Minibinder mutations against a Burkholderiales TNase-like domain-containing protein

The surface to be covered is one face of a helix, together with the loops at its ends and a little neighbouring strand, on a TNase-like domain-containing protein from Burkholderiales. The binder is a 63-residue miniprotein. All structures and binding outcomes here come from computed models of the complex, and none is measured.

Target sequence: METGNEKVRDMKWACGLLLLLSLLAPAAARTSISSWAGTVTHVSDGDTLWVRPQRGGAPRPVRIDGIDAPELCQIHGETARAALVGRVLGQAVQVRVRRHDDYGRALARVSLRGQDLGAWLVSQGHAWSYRYRGQSGPYAQQEGQARARQLGLFRQGRAELPREFRRRHGPCH

Starting binder: MIKVYYPYDKPPAEAIEKSGGVTETSKRVEGYPLYYSKELRLYFFIKDGQVFFVVEEDEKLDQ

The predicted pose of the binder on its target:
């Protein structure tokens, strides 16, 4: 006499196959290293820009690696954006991608005529060297110089770290 | 509040001035007409063929 238990057992095999297929999926390349040239078509904020690849296709979002710029609605946020617009809008840049974030943005070193944009932004007081667990990050020297000169973000009493601002305020609109 | 200027290195200033959404405001900066770019959401003026973006910043605090 056939029972409903056999139907349930059959479905167990199907679930197992789906699980095995998901486990057999390779970890997608954990990094996608690429270097490409393109033209800056838009600047979203002090560390995010859009670059149309020279090879063709739609503009791609790029976040400048190793820095942390103020949010747009944060003090100095529009200033950092304006400085980056003035520096790179409509210009050819080299994009060296380290990885992509969960939103498909390239996390990259961006160079303008051989000059590192992240270093420039930090040296002018428009961004911090990215901090991780107390480490001062790849542009600590530029940040130190900007602090000594009290440039931009580093003027006394002005700047809250973007992470702290986001926690307190939430996202800008 | 103070005004800070950021030069637009390239492309030619005419491309920004003639793009859609640029309006002349009633204000002047250092004697030059102040424009607004709706597309860029930035104020600017033009001096000797060079675009300068204008941003207002807080003054340094005094004790």
């Amino acid at each position: 006499m056939e029972t409903g238990n056999e139907k349930v057992r059959d479905m167990k095999w199907a679930c197992g196959l789906l699980l095995l297929l998901s486990l057999l999926a390779p970890a997608a390349a954990r990094t996608s290293i690429s270097s490409w040239a393109g033209t800056v078509t838009h600047v979203s904020d002090g560390d995010t820009l859009w670059v149309r690849p020279q090879r063709g296709g739609a503009p791609r979002p790029v976040r400048i690696d190793g820095i942390d710029a103020p949010e747009l609605c944060q003090i100095h946020g529009e200033t950092a954006r304006a400085a980056l617009v003035g520096r790179v809008l409509g210009q050819a840049v080299q994009v060296r991608v380290r990885r992509h974030d969960d939103y498909g943005r390239a996390l990259a070193r961006v160079s303008l005529r051989g000059q590192d944009l992240g270093a420039w932004l930090v040296s002018q007081g428009h961004a911090w060297s990215y901090r991780y667990r107390g480490q001062s990050g790849p542009y600590a020297q530029q940040e130190g110089q900007a602090r000594a000169r009290q440039l931009g973000l580093f003027r006394q009493g002005r700047a809250e770290l973007p992470r702290e601002f986001r926690r307190r305020h939430g996202p800008c609109h | 509040m103070i005004k800070v200027y950021y030069p637009y290195d390239k492309p030619p200033a005419e491309a920004i001035e003639k793009s859609g959404g640029v309006t002349e405001t009633s204000k002047r900066v250092e004697g030059y007409p102040l424009y607004y770019s709706k597309e860029l959401r930035l104020y600017f003026f033009i001096k000797d063929g060079q675009v300068f973006f204008v941003v207002e910043e807080d003054e340094k605090l005094d004790q």

Each step mutates the template, meaning the best design so far, and is compared with it. Mutations are always in the binder.

Step 1. Leu42Lys puts a charge in place of a hydrophobic side chain on the binder's fifth strand. The starting design has no reliable placement on the target, so Leu42 has no assignable partners. If the template is edited by Leu42Lys, it is predicted to bind less strongly. The variant cannot be placed reliably either, which leaves no contacts to explain the loss.

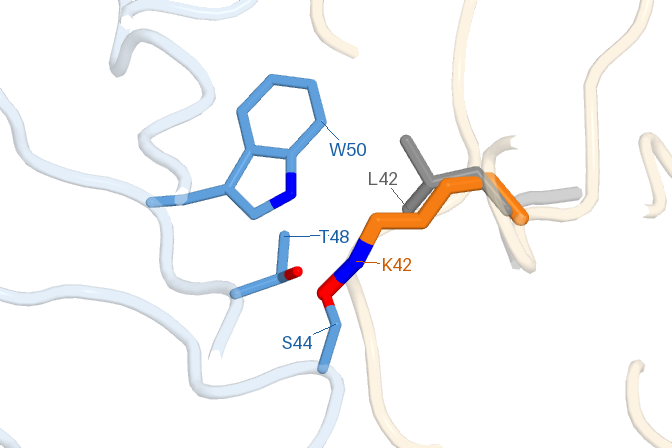
Leu42Lys with the old binder laid onto the new pose, showing the old side chain in gray, the new one in orange, and target Ser44, Thr48 and Trp50 in blue. The close-ups each come from a single predicted structure, whose polar contacts are dashed; a bond that most other predictions lack is treated as absent in the text.

Step 2. Tyr8Phe/Glu57Val removes a hydroxyl from a loop and a charge from the sixth strand, again with no known contacts to go on. The computed binding call for the pair is a loss. Docking remains uncertain, and neither mutation can be blamed individually. The starting design stays the template.

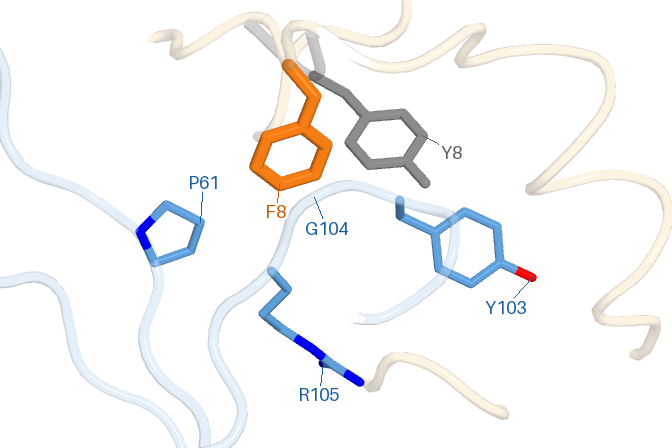
Tyr8Phe with the old binder laid onto the new pose, beside target Pro61, Tyr103, Gly104 and Arg105.

Step 3. Tyr6Val exchanges a large aromatic on the first strand, its partners also unknown, for a small branched side chain. Applied to the template, it yields a tighter binder in the model. The complex now has a defined arrangement, with Val6 grazing target Ala82 and Ala83. These alanines probably let the helix come close, leaving too little room for tyrosine. Tyr6Val is carried forward.

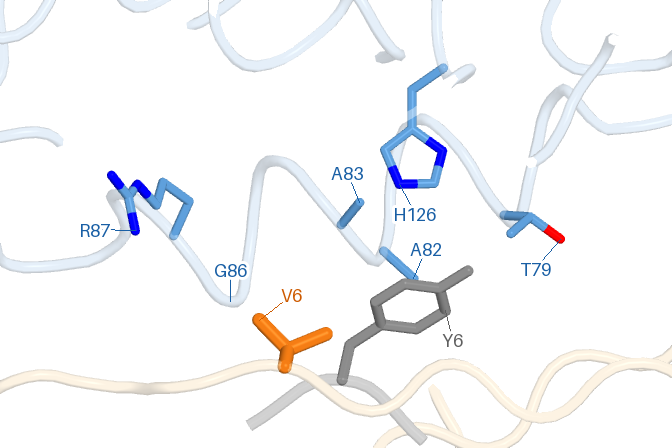
Tyr6Val with target Thr79, Ala82, Ala83, Gly86, Arg87 and His126.

Step 4. Gln63Gly strips the side chain from the binder's C-terminal residue, which has no persistent contact with the target. With this mutation, the binder is expected to bind about as strongly. Glycine finds no lasting partner either, suggesting that the side chain contributes little. The template keeps Gln63.

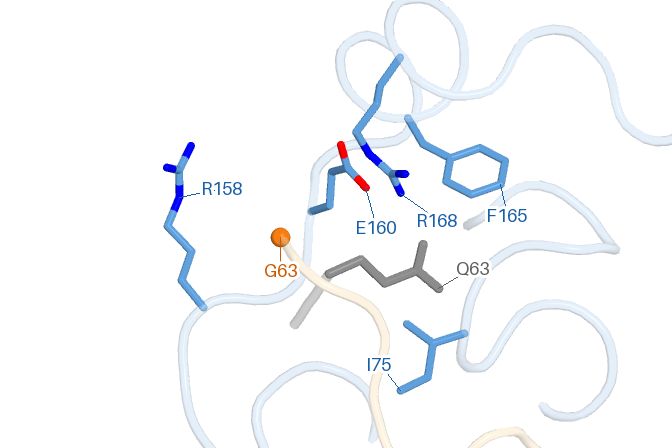
Gln63Gly with target Ile75, Arg158, Glu160, Phe165 and Arg168.

Step 5. Val55Phe/Glu59Asn changes a sixth-strand valine that rests against target Glu78 and Thr79, and a loop glutamate that just reaches target Arg155. The predicted binding call is a large loss. The binder no longer docks convincingly. Crowding by the ring and a lost attraction to the arginine are both plausible causes, but this step cannot separate them.

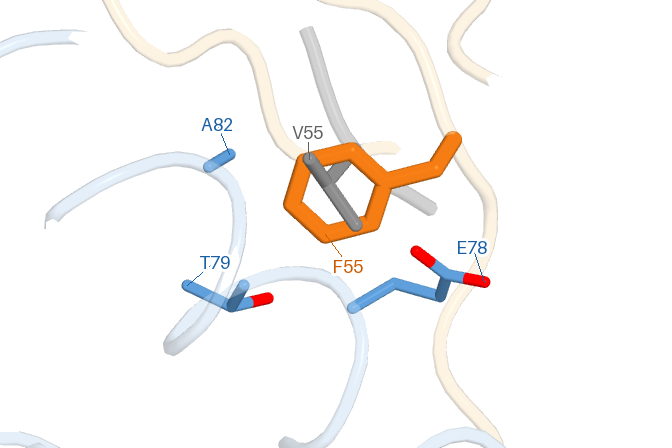
The Val55Phe part of Val55Phe/Glu59Asn, with target Glu78, Thr79 and Ala82.

Step 6. Val55Phe now comes alone, enlarging the side chain that lies on target Glu78 and Thr79. It yields a looser predicted binder, again without a dependable placement. Phenylalanine is likely too bulky for the space between strand and helix. The loss is smaller than in step 5, so Glu59Asn seems to add harm, at least alongside Phe55.

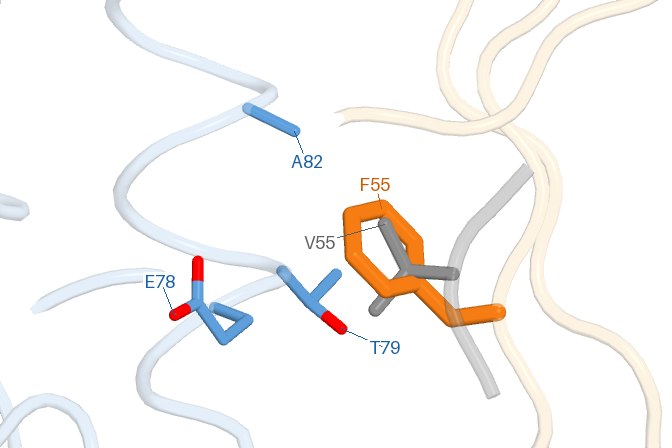
Val55Phe alone, with target Glu78, Thr79 and Ala82.

Step 7. Val55Arg puts a long, positive side chain where valine meets target Glu78 and Thr79. Edited this way, the template is predicted to bind less strongly. Although a salt bridge to the glutamate looks possible on paper, the binder adopts a different pose, where Arg55 hydrogen bonds to the backbone of target Gly86 and Leu89 and leans on target Gln91. Arginine probably does not fit the valine's site, and its new contacts apparently fail to compensate.

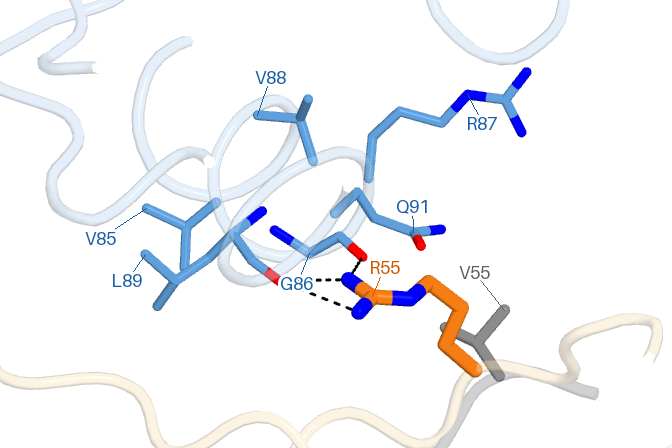
Val55Arg with the old binder laid onto the new pose, near target Val85 through Leu89 and Gln91.

Step 8. Tyr8Phe/Leu42Phe alters two residues at the interface. Tyr8 lies against target Gly86 and Leu89 and hydrogen bonds to the latter's backbone, while Leu42 covers target Ala82 and Val85. The modelled binding call is a large loss, and no trustworthy pose remains. The missing hydroxyl, the extra bulk at position 42, or both could be responsible.

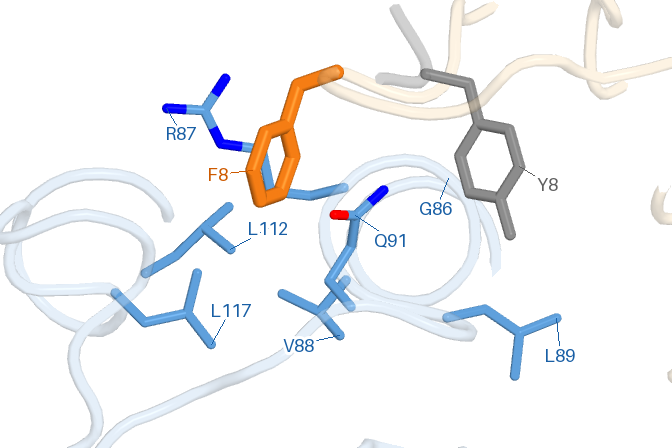
Tyr8Phe with the variant laid onto the earlier design's pose, near target Gly86, Arg87, Val88, Leu89 and Gln91.

Step 9. Val6Ala trims the residue that lightly brushes target Ala82 and Ala83. Applied to the template, it yields a looser binder in the prediction. Ala6 keeps no consistent contact, and the binder shifts. Together with step 3, this suggests a size window, with tyrosine too large and alanine too short to reach the helix. Val6 stays.

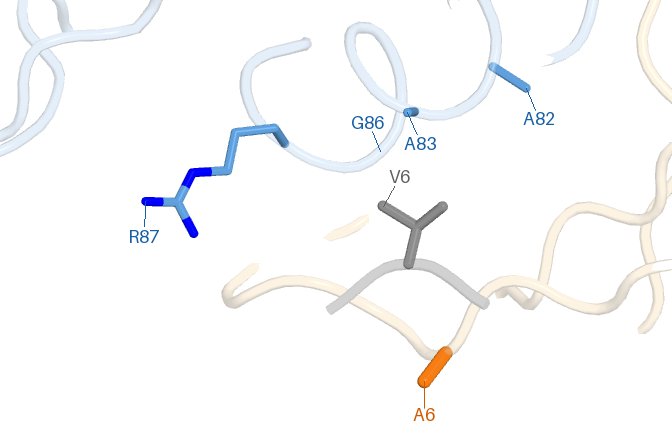
Val6Ala with target Ala82, Ala83, Gly86 and Arg87.

Step 10. Val55Ala shortens the side chain seated on target Glu78 and Thr79. With this mutation, the binder is expected to bind far less strongly, and the model cannot settle on a placement. Since smaller, larger and charged replacements all lose, valine appears to supply about the volume needed. Its branching also favors strand structure more than alanine does, which may contribute.

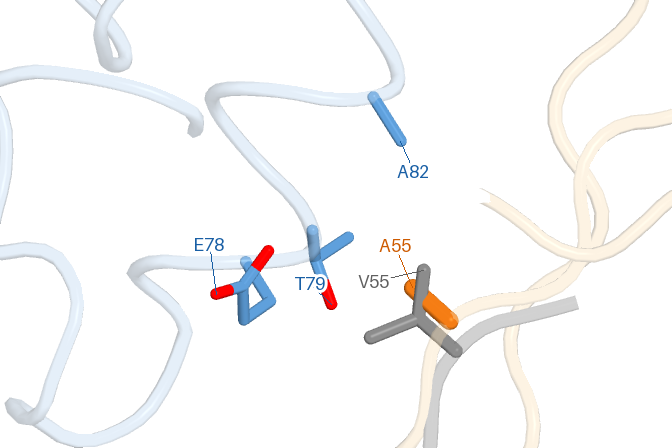
Val55Ala with target Glu78, Thr79 and Ala82.

Step 11. Leu40Gly/Leu42Val shrinks two leucines. Leu40, in a loop, touches target Leu89 and makes a backbone hydrogen bond to target Arg81, while Leu42 sits on target Ala82 and Val85. The computed binding call is a loss. In a shifted pose, Gly40 retains only the hydrogen bond and Val42 reaches only target Ala82, although binder Arg41 now meets target His42. Thinner hydrophobic coverage is the likely cost, with each mutation's share unresolved.

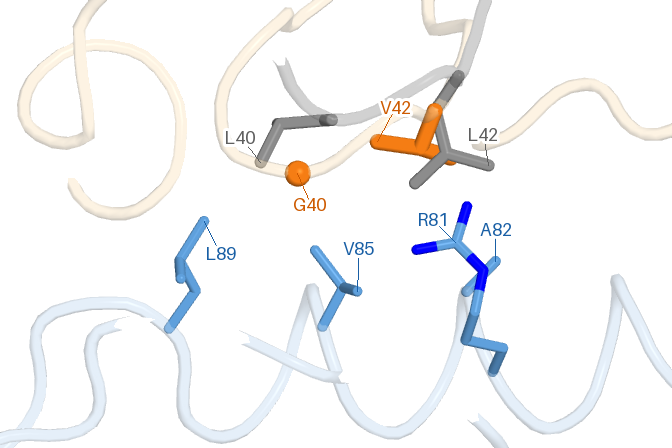
Leu40Gly/Leu42Val with target Arg81, Ala82, Val85 and Leu89.

Step 12. Pro7Met replaces a first-strand proline that only skims target Gly86. It yields a looser predicted binder, with no well-defined docking. So faint an original contact does not explain the result, though the long methionine side chain may be hard to accommodate.

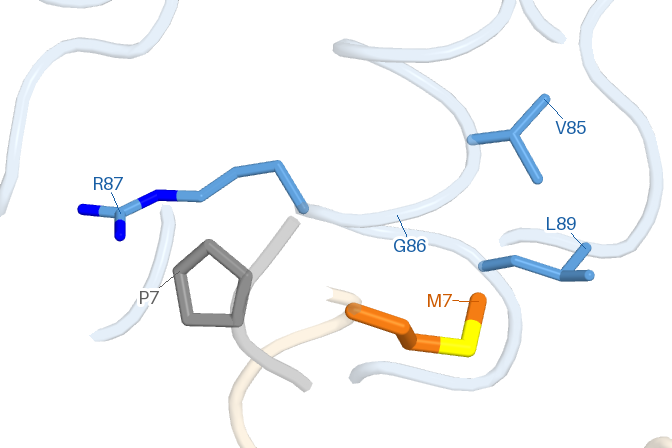
Pro7Met with the variant laid onto the earlier design's pose, beside target Val85, Gly86, Arg87 and Leu89.

Step 13. Pro7Asn puts a short polar residue at the same position, on the fringe of target Gly86. If the template is edited this way, it is predicted to bind about as strongly. Asn7 has no regular target partner, so neither proline's ring nor its light touch seems essential, and the previous loss probably reflects something about methionine. The template keeps Pro7.

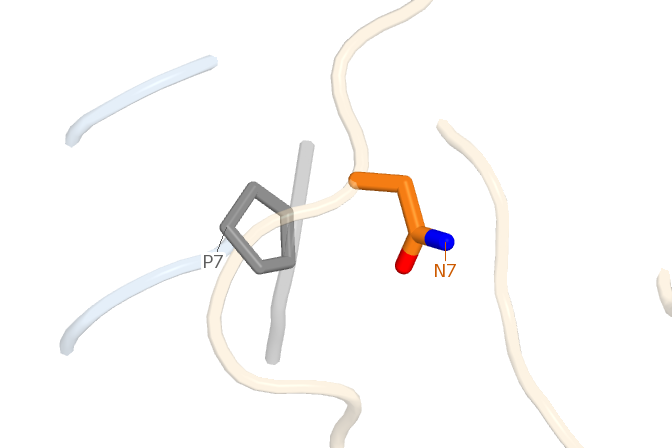
Pro7Asn with the old binder laid onto the new pose and no target residue close enough to be drawn.

Step 14. Gln63Met makes the terminal residue, which holds no stable contact, hydrophobic. The modelled binding call is essentially no change. Met63 does not engage the target consistently either. As with glycine, the position looks tolerant, and the template is unchanged.

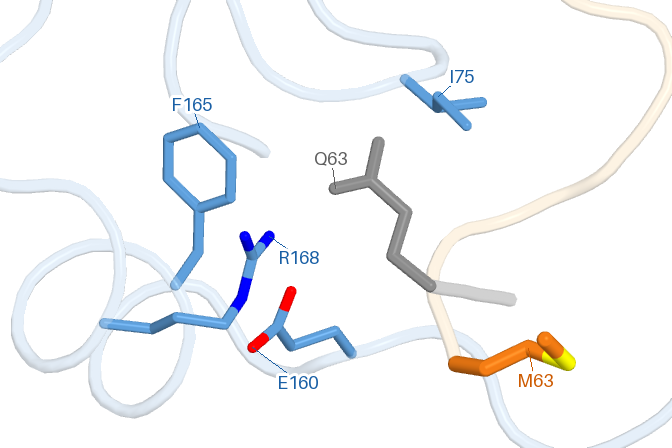
Gln63Met with target Ile75, Glu160, Phe165 and Arg168.

Step 15. Leu40Val shortens the loop residue that touches target Leu89 and bonds through its backbone to target Arg81. It yields a binder predicted to be roughly equivalent to the template. The pose shifts, but Val40 preserves both interactions and also reaches target Val85. Either aliphatic side chain appears able to do the job, and Leu40 is retained.

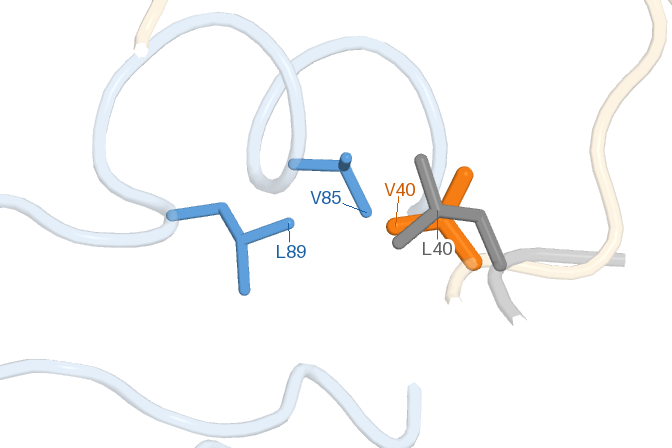
Leu40Val with target Val85 and Leu89.

Step 16. Phe53Ile/Asp62Leu changes a sixth-strand aromatic lying over target Val85 and Gly86, and a tail aspartate with no lasting partner. With both mutations, the binder is predicted to bind more strongly. Ile53 stays on target Val85, and Leu62 meets target Ile75. As the pose shifts, binder Asp9 hydrogen bonds to target Gln91, binder Pro11 and Pro12 settle on target Gln91 and Gly86 respectively, and binder Leu42 leaves target Ala82. Removing the ring may let the binder reseat, and the tail may add hydrophobic contact, but neither effect is isolated. Both mutations enter the template.

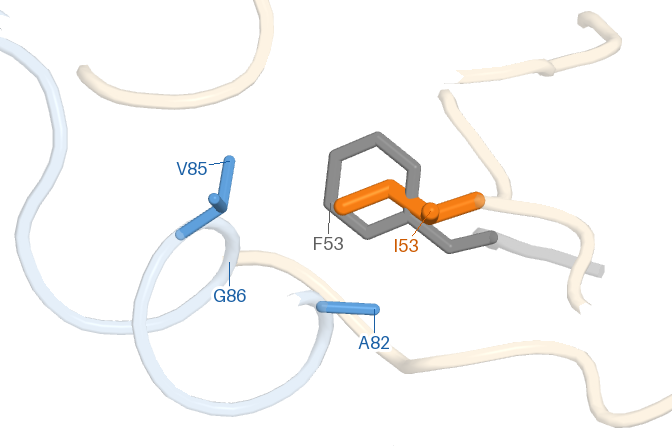
Phe53Ile with target Ala82, Val85 and Gly86.

Step 17. Tyr8Gly/Leu42Arg acts on a template in which Tyr8 only grazes target Gly86 and Leu42 rests on target Val85. The computed binding call is a large loss, with no credible placement. A charge against valine would be unfavorable, in line with the lysine result in step 1, but glycine may also make the loop too flexible. Neither mutation is kept.

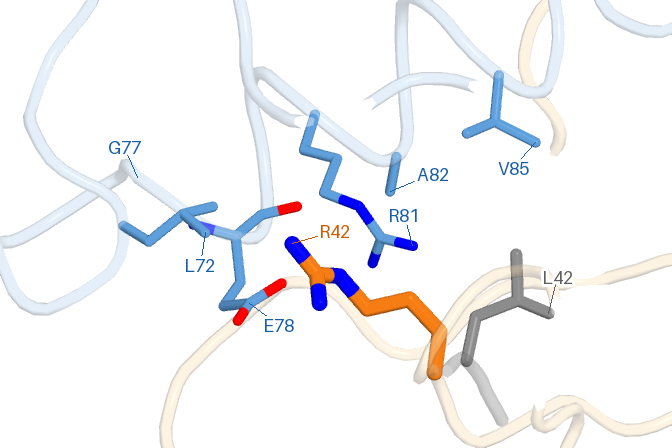
Leu42Arg with the variant laid onto the earlier design's pose, near target Glu78, Arg81, Ala82 and Val85.

Step 18. Tyr8Ala cuts the ring that brushes target Gly86 back to a methyl group. Applied to the template, it yields a far tighter binder in the model. Ala8 sits snugly on that glycine, binder Pro12 gains target Arg87 and Val88, and binder Glu57 gains target His76, while binder Asp9 loses its hydrogen bond to target Gln91. Glycine leaves the helix backbone exposed, so a small partner probably lets the surrounding binder draw closer. Tyr8Ala is kept.

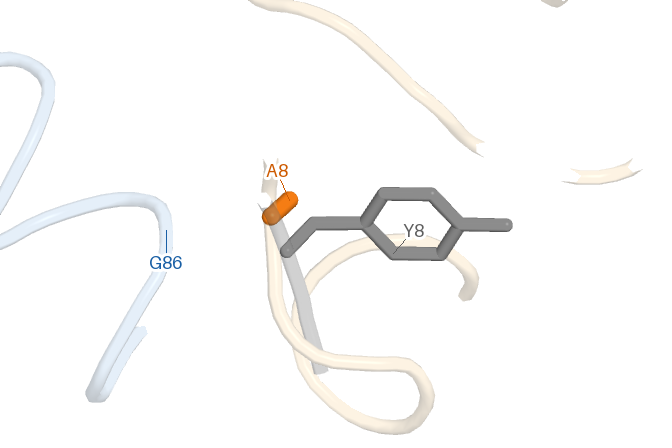
Tyr8Ala with target Gly86.

The best design overall carries Tyr6Val/Tyr8Ala/Phe53Ile/Asp62Leu. It has a confidently modelled interface and is predicted to bind far more strongly than the start.

Its sequence: MIKVYVPADKPPAEAIEKSGGVTETSKRVEGYPLYYSKELRLYFFIKDGQVFIVVEEDEKLLQ

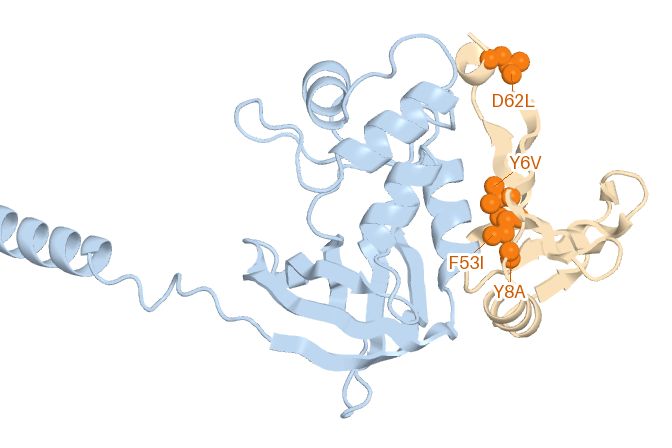
The whole final complex, with the target in pale blue, the binder in pale orange and the side chains that differ from the start as orange spheres.

So what does this target want? The predictions favor compact nonpolar side chains along its helix. Binder Val55 sits on target Glu78 and Thr79, Val6 on target Ala82 and Ala83, Ile53 on target Ala82 and Val85, and Ala8 on target Gly86. Single mutations support the choices at positions 6, 8 and 55, whereas Ile53 is tested only alongside Leu62, whose contact with target Ile75 is made by binder Leu61 in the final model.

The models also favor hydrophobic cover for target Val85, from binder Ile16 and Leu42, and for target Leu89, from binder Ala15 and Leu40, with valine an acceptable substitute at position 40. Binder Pro12 spreads over the end of the helix, and Pro11 meets target Gln91. Polar contacts border this patch. Binder Asp9 forms a salt bridge with target Arg87 and a backbone hydrogen bond with target Gly86, and binder Glu57 hydrogen bonds to target His76 and Thr79. The binder's backbone at positions 40 and 63 bonds to target Arg81 and Gln156, respectively.

The predictions argue against tyrosine at binder position 6 and, in the final pose, at position 8. They also disfavor alanine at 6 or 55, phenylalanine or arginine at 55, and methionine at 7. Every variant that replaces Leu42 fares worse, though only lysine is tested alone. The side chain at position 63 appears to matter little, so attention is better spent on matching side-chain size to the target's helix.